Biochemist: The target is a DUF6378 domain-containing protein, with this sequence: MTRSKILSTARSYITRDRQADHGDAEDNFSRIAGYWSLHTGTTLTSTDVAVMMALLKVARIKQNPQHVDNWVDGAGYFACGGEIANK

The starting minibinder is: MLGLLAVADMAELFVDMMPSSKSPEDQMKSFEQLEKLGFEIIENELKKNPGDKEVEEMAKEARQELKSTREKLIRRISQ

Folding the sequences together gives this model.
């Protein structure tokens, strides 16, 4: 799979919903951040969620760098996190 | 779609983020709150994408991941 295909696949995952504007990922990550903040006893943001999810994919890449889904998902999380952070 | 992926990933991270000071009862309460949030996200994605078979398959996988994480947690706190 090429770098172009990895990026296009990631794009399709983050824009697939019928309401696939910028709000869906932010809404979900904000809700996760609220729950995780209560769970950990620390203040976490929706951007923190995006980074933590991307770091999970980095850890999976270390275990199996040939599993392309981890590269695709990591790119998707970074794109969502970058958008959220720059609103 | 990414919301469904996030449900599976947040369930996997649940155990790694659990404070070591929480009692087994509090760990289970925290998981049950996460489980309810996961189901809400799944239902919302299904409502936003009616009839989409890929979304339906991802929703099934997300439910299975929540169940698997619950079973993992039960085993962990029973030791």
């Amino acid at each position: 799979m090429t770098r172009s295909k990895i990026l296009s696949t990631a794009r399709s995952y983050i824009t697939r919903d019928r309401q696939a504007d910028h709000g869906d990922a932010e809404d979900n990550f904000s809700r996760i951040a609220g729950y995780w903040s209560l769970h950990t006893g620390t203040t976490l943001t929706s951007t923190d969620v995006a980074v933590m999810m991307a770091l999970l994919k980095v850890a999976r890449i270390k275990q199996n760098p040939q599993h392309v889904d981890n590269w695709v998902d990591g790119a998707g999380y970074f794109a969502c996190g970058g958008e959220i952070a720059n609103k | 779609m990414l919301g469904l992926l996030a449900v599976a990933d947040m369930a996997e991270l649940f155990v790694d983020m659990m404070p070591s000071s929480k009692s087994p009862e509090d760990q289970m309460k925290s998981f049950e709150q996460l489980e309810k949030l996961g189901f809400e996200i799944i239902e919302n994605e299904l409502k936003k994408n009616p009839g989409d078979k890929e979304v339906e398959e991802m929703a099934k996988e997300a439910r299975q991941e929540l169940k698997s994480t619950r079973e993992k947690l039960i085993r962990r706190i029973s030791q």

Structural biologist: All structures and effects on binding here are computed predictions, not measurements.

Biochemist: Would you expect the binder swaps F14H and L34D to help it engage the target?

Structural biologist: No, they should hinder it severely. In the parent, F14 on helix 1 rests against target H39, and L34 on helix 2 against target Y35. The variant has no reliable pose. Both swaps make hydrophobic contacts polar, so either could be responsible.

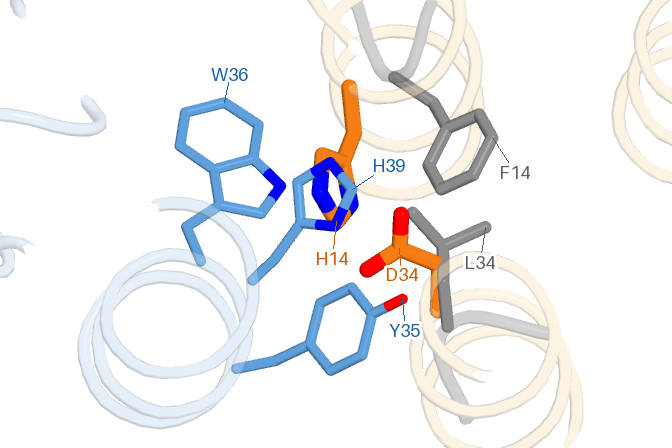
F14H and L34D laid onto the parent's pose near Y35, W36 and H39, with old side chains gray, new ones orange and target residues blue. Each close-up shows one of several predicted models, with close polar atoms joined by dashes; the text goes by what most predictions agree on, which may be fewer bonds.

Biochemist: Does I41V strengthen the binder's hold?

Structural biologist: No, predicted binding gets much weaker, and the pose becomes uncertain. I41, on helix 2, only grazes target N28 and R31, so its contacts don't explain why one methyl group matters so much.

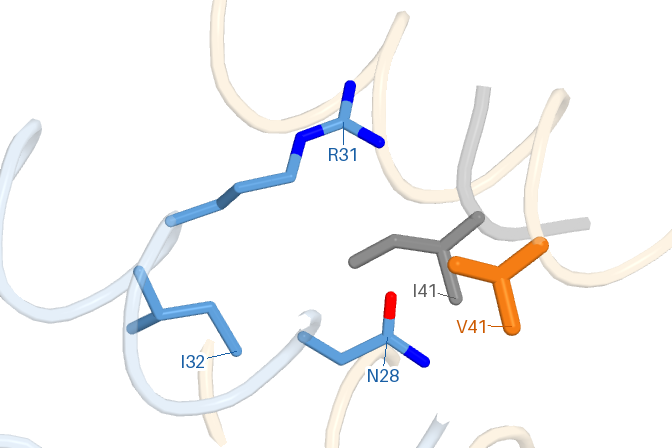
I41V beside target N28, R31 and I32.

Biochemist: How would you describe the impact of L34I?

Structural biologist: Negligible, most likely, so the parent stays. Isoleucine lies against target Y35 as leucine does, suggesting that either hydrophobic shape suits this ring.

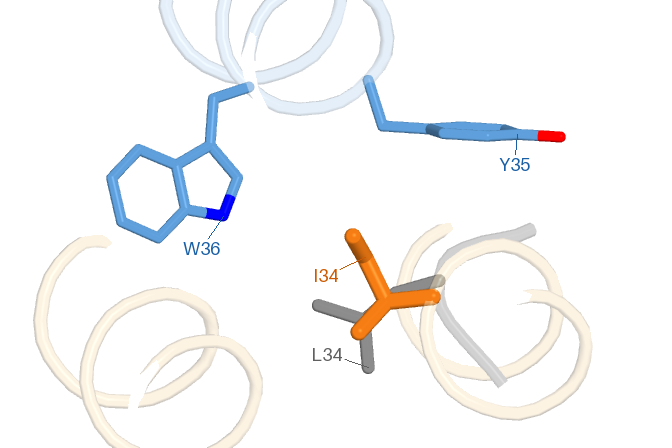
L34I beside target Y35 and W36.

Biochemist: Do L13Y and F14Y together raise, lower or preserve binding?

Structural biologist: They lower it sharply in the prediction, leaving no dependable pose. Binder L13, on helix 1, sits against target W36 and L56, where tyrosine may be too bulky. The hydroxyl added at 14, near target H39, could also be at fault.

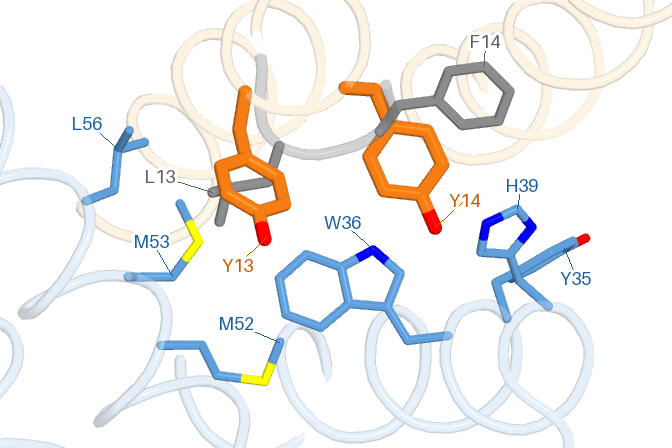
L13Y and F14Y near target W36, H39 and L56.

Biochemist: Would you expect L37D to help?

Structural biologist: No, it should hurt badly. L37, on helix 2, packs against target R31 and I32, and with aspartate no convincing pose emerges. Despite the nearby arginine, this spot seems to need nonpolar surface more than a negative charge.

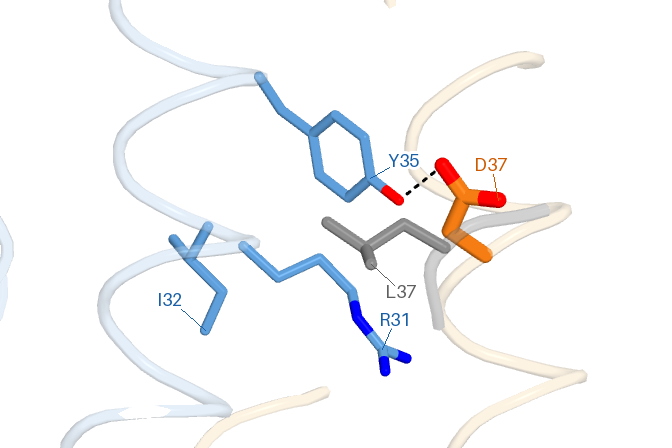
L37D beside target R31, I32 and Y35.

Biochemist: Do L2Q and D9Y, both on helix 1, tighten the hold?

Structural biologist: No, modelled binding is far weaker, with no settled pose. Binder L2 contacts target F29, Y77 and C80, a nonpolar patch that glutamine may suit poorly. Binder D9 forms salt bridges with target K57 and R60 and a hydrogen bond to Y77, and tyrosine cannot supply that charge. Either loss might be enough.

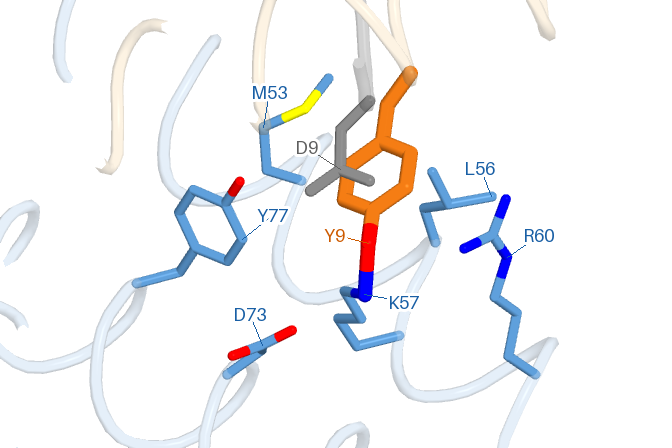
D9Y near target K57, R60 and Y77.

Biochemist: What is the impact of E12D with L34G?

Structural biologist: Negative, most likely, and the pose is unreliable. E12, on helix 1, leans on target L56 and pairs with R60, which the shorter aspartate may struggle to reach. Glycine at 34 removes the side chain facing target Y35 and may also loosen helix 2.

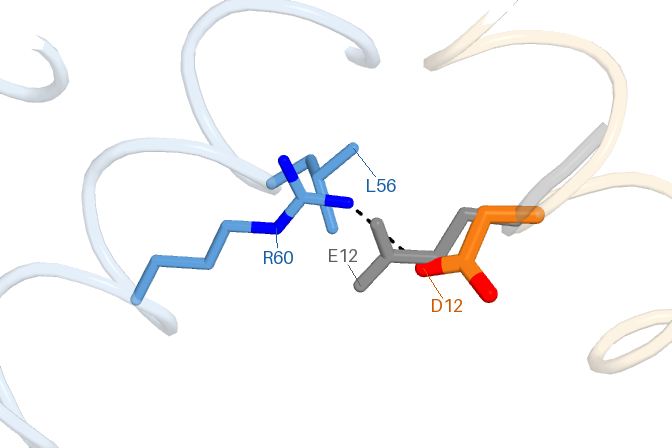
E12D beside target L56 and R60.

Biochemist: Does M17L raise, lower or preserve binding?

Structural biologist: It raises predicted binding, and this variant becomes the parent. In the loop after helix 1, methionine touches target W36, T40 and M52, while leucine keeps W36 and M52. Added contact therefore isn't the explanation; perhaps the less flexible side chain settles more easily there.

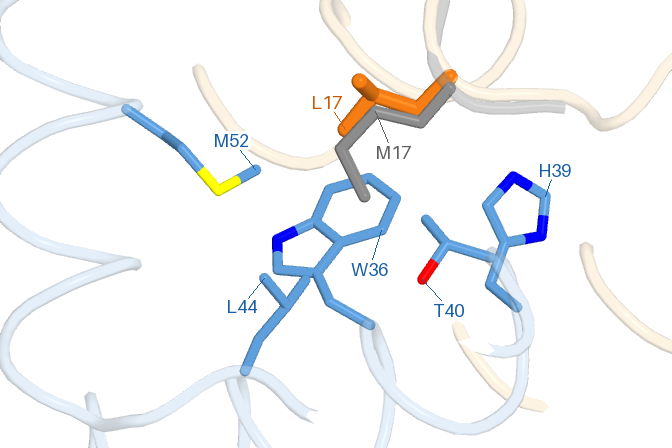
M17L near target W36, T40 and M52.

Biochemist: Would you expect L17D and L34K to help engagement?

Structural biologist: No, they should hinder it greatly, and the binder can't be placed with confidence. Charges replace the leucines facing target W36 and M52 at one site and Y35 at the other. Burying them is probably costly, though their effects can't be separated.

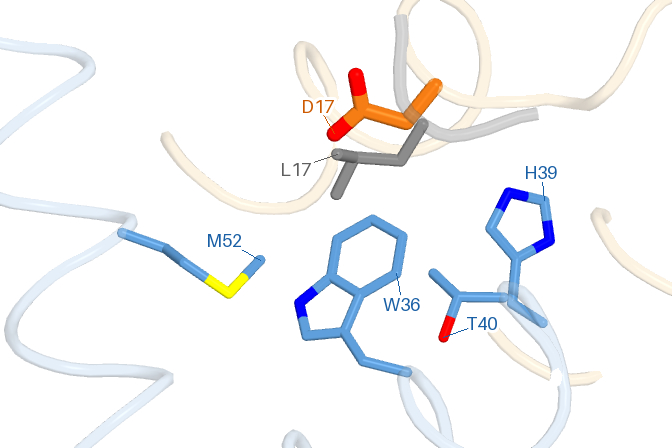
L17D laid onto the parent's pose near target W36, T40 and M52.

Biochemist: Do L5I, V7A and L37F strengthen the hold?

Structural biologist: Yes, predicted binding is much stronger, making this the new parent. F37 keeps leucine's contacts with target R31 and I32 and adds N28 and Y35, plausibly because its ring covers more surface. On helix 1, residue 5 stays on target D73 but trades Y77 for Y13. Residue 7 has no steady target contact before or after. This variant alone can't apportion the credit.

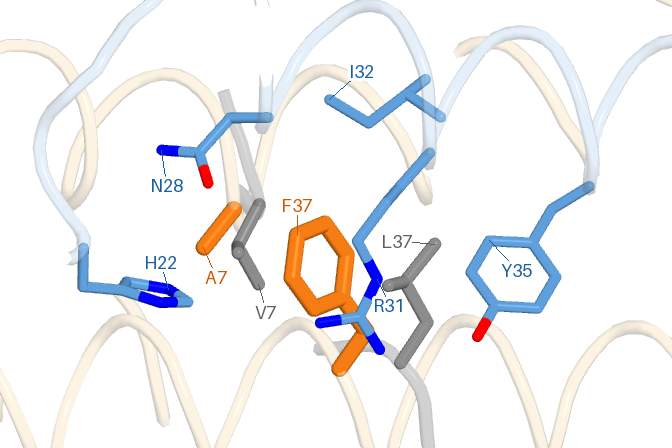
L37F and V7A, with target N28, R31, I32 and Y35.

Biochemist: How would you describe the impact of the reversal I5L?

Structural biologist: Strongly negative, most likely, so isoleucine stays and evidently matters in this parent. Both side chains touch target Y13 and D73, so the local contacts don't explain it. Farther away, binder M18 loses target W36 and T40, hinting that the branching at 5 affects how the whole binder sits.

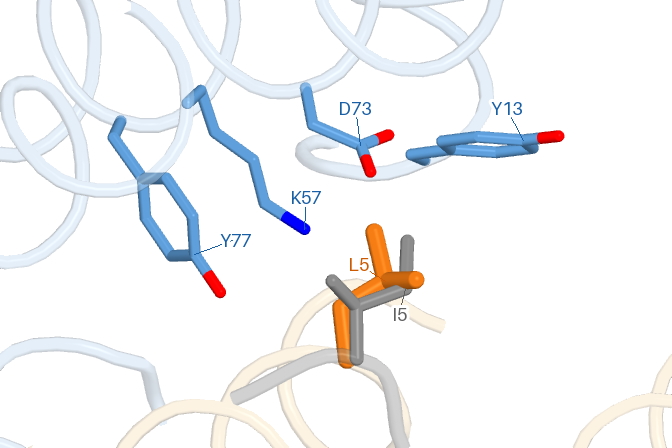
I5L near target Y13, D73 and Y77.

Biochemist: Do I5L, D9E and F37A raise, lower or preserve binding?

Structural biologist: They lower predicted binding steeply, and no trustworthy pose remains. I5L is already damaging alone. Alanine also removes the ring spanning target N28, R31, I32 and Y35, while glutamate's extra length might disturb the pairing with K57 and R60. Neither can be judged separately here.

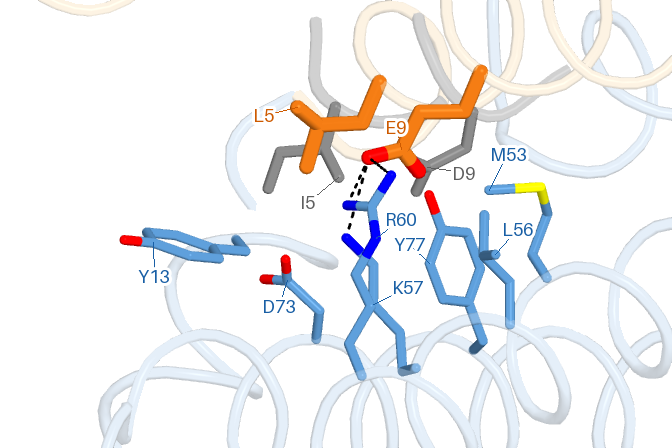
D9E and I5L near target Y13, K57, R60 and Y77.

Biochemist: Would you expect A6M, M10Y and M18F to help?

Structural biologist: No, they should hinder engagement considerably. On helix 1, M6 packs against target N28, F29 and Y77, where alanine made only glancing contacts, and Y10 keeps I32 and W36 while adding M53. In the loop, however, F18 touches only target H39, giving up methionine's W36, T40 and M52. Binder F14 and S20 also lose hydrogen bonds to H39, so the added bulk may unseat this region.

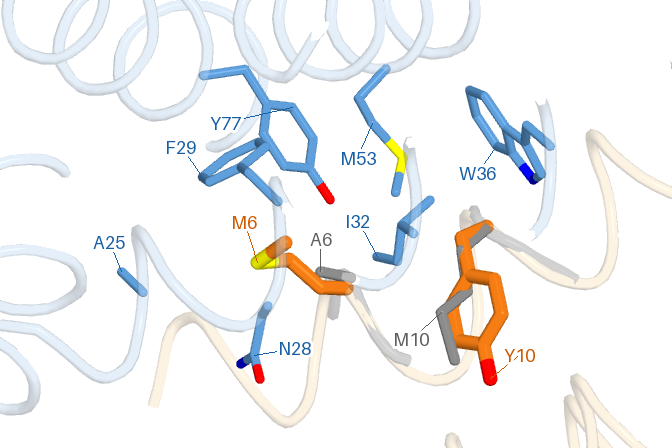
A6M and M10Y near target F29, I32, W36 and M53.

Biochemist: Do L13V and K48E strengthen binding?

Structural biologist: Yes, modelled binding is stronger, and both pass into the parent. V13 keeps target W36 and L56 and exchanges M53 for M52, while binder M10 picks up M53 and L17 gains W36 and T40. The smaller valine may let its neighbours settle in. Residue 48, on helix 2, only brushes the target near H22 either way, but its charge reversal could still contribute.

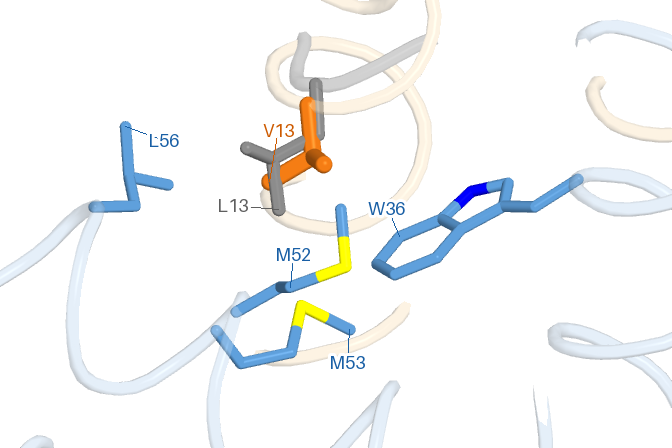
L13V among target W36, M52, M53 and L56.

Biochemist: What is the impact of M10F?

Structural biologist: Very negative, most likely. Methionine fits among target I32, W36 and M53. Phenylalanine adds F29 and V49 but stops packing against W36, although the backbone hydrogen bond survives. A flexible chain seems to fit this site better than a rigid ring.

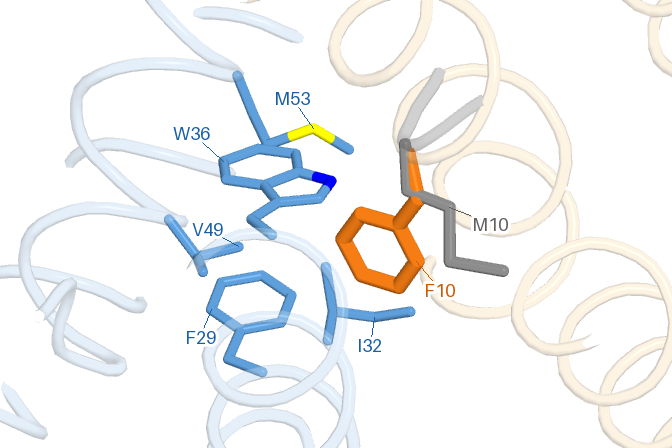
M10F among target F29, I32, W36, V49 and M53.

Biochemist: Does F37I raise, lower or preserve binding?

Structural biologist: It lowers it greatly in the prediction. Isoleucine keeps target Y35 but loses N28, R31 and I32, and binder M10 comes away from W36. Hydrophobicity alone seems insufficient here without the ring's reach.

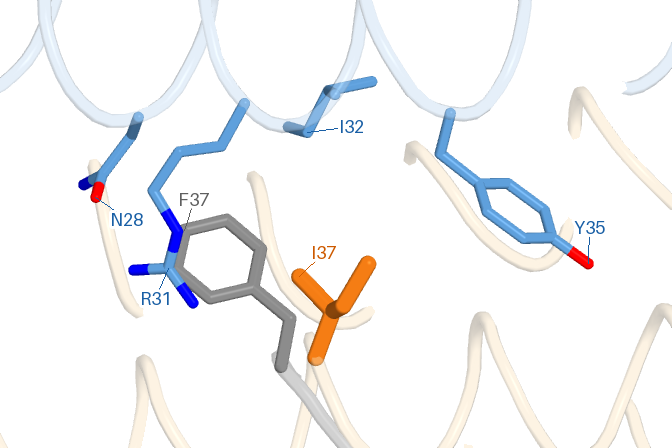
F37I near target N28, R31, I32 and Y35.

Biochemist: Would you expect A6Q, L34I and F37H to help?

Structural biologist: No, they should hinder engagement severely. Q6 gains a hydrogen bond to target N28, and I34 still meets Y35. H37 keeps target R31 and Y35 but loses N28 and I32, while binder M10 stops packing against W36 and M53. Since L34I was neutral in an earlier parent, the smaller, polar ring or the glutamine is the likelier cause.

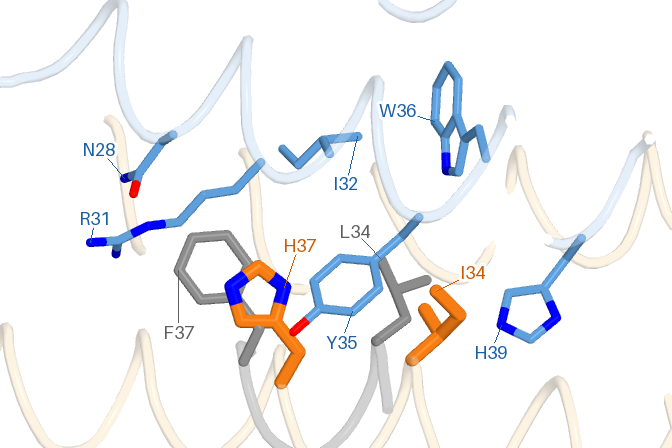
F37H and L34I near target R31, I32 and Y35.

Biochemist: Which design is best overall?

Structural biologist: The one carrying L5I, V7A, L13V, M17L, L37F and K48E, with a confidently modelled interface and far better predicted binding than the start. Its sequence is: MLGLIAAADMAEVFVDLMPSSKSPEDQMKSFEQLEKFGFEIIENELKENPGDKEVEEMAKEARQELKSTREKLIRRISQ

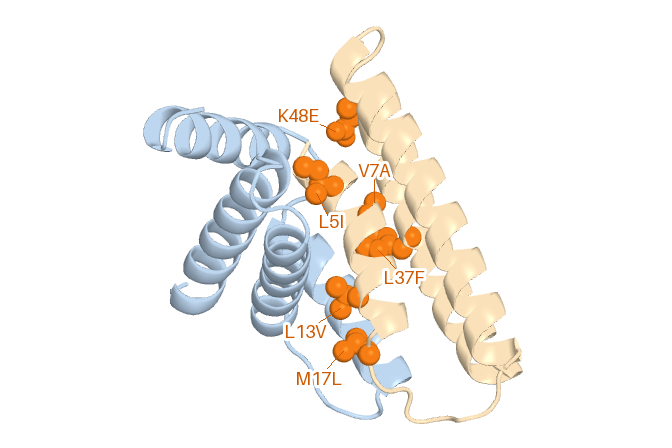
The final complex, with the target pale blue, the binder pale orange and side chains that differ from the start as orange spheres.

Biochemist: What does this target want from a binder?

Structural biologist: The predictions favor closely fitted hydrophobic side chains around target I32, W36, M52, M53 and L56: flexible methionine at binder position 10, and compact aliphatic residues at 13 and 17. They favor phenylalanine at 37 across target N28, R31, I32 and Y35, leucine or isoleucine at 34 against Y35, and isoleucine at 5 against Y13 and D73. Binder I41 is worth keeping despite its slight contact.

The best design also retains L2 against target Y77, F14 against W36 and H39, and the acidic D9 and E12 facing the basic patch of K57 and R60, though none of these is varied alone. The predictions argue against phenylalanine at 10, smaller or charged residues at 37 and, less certainly, polar swaps on the other hydrophobic contacts. Extra contacts from bulkier side chains need not pay when existing packing is lost.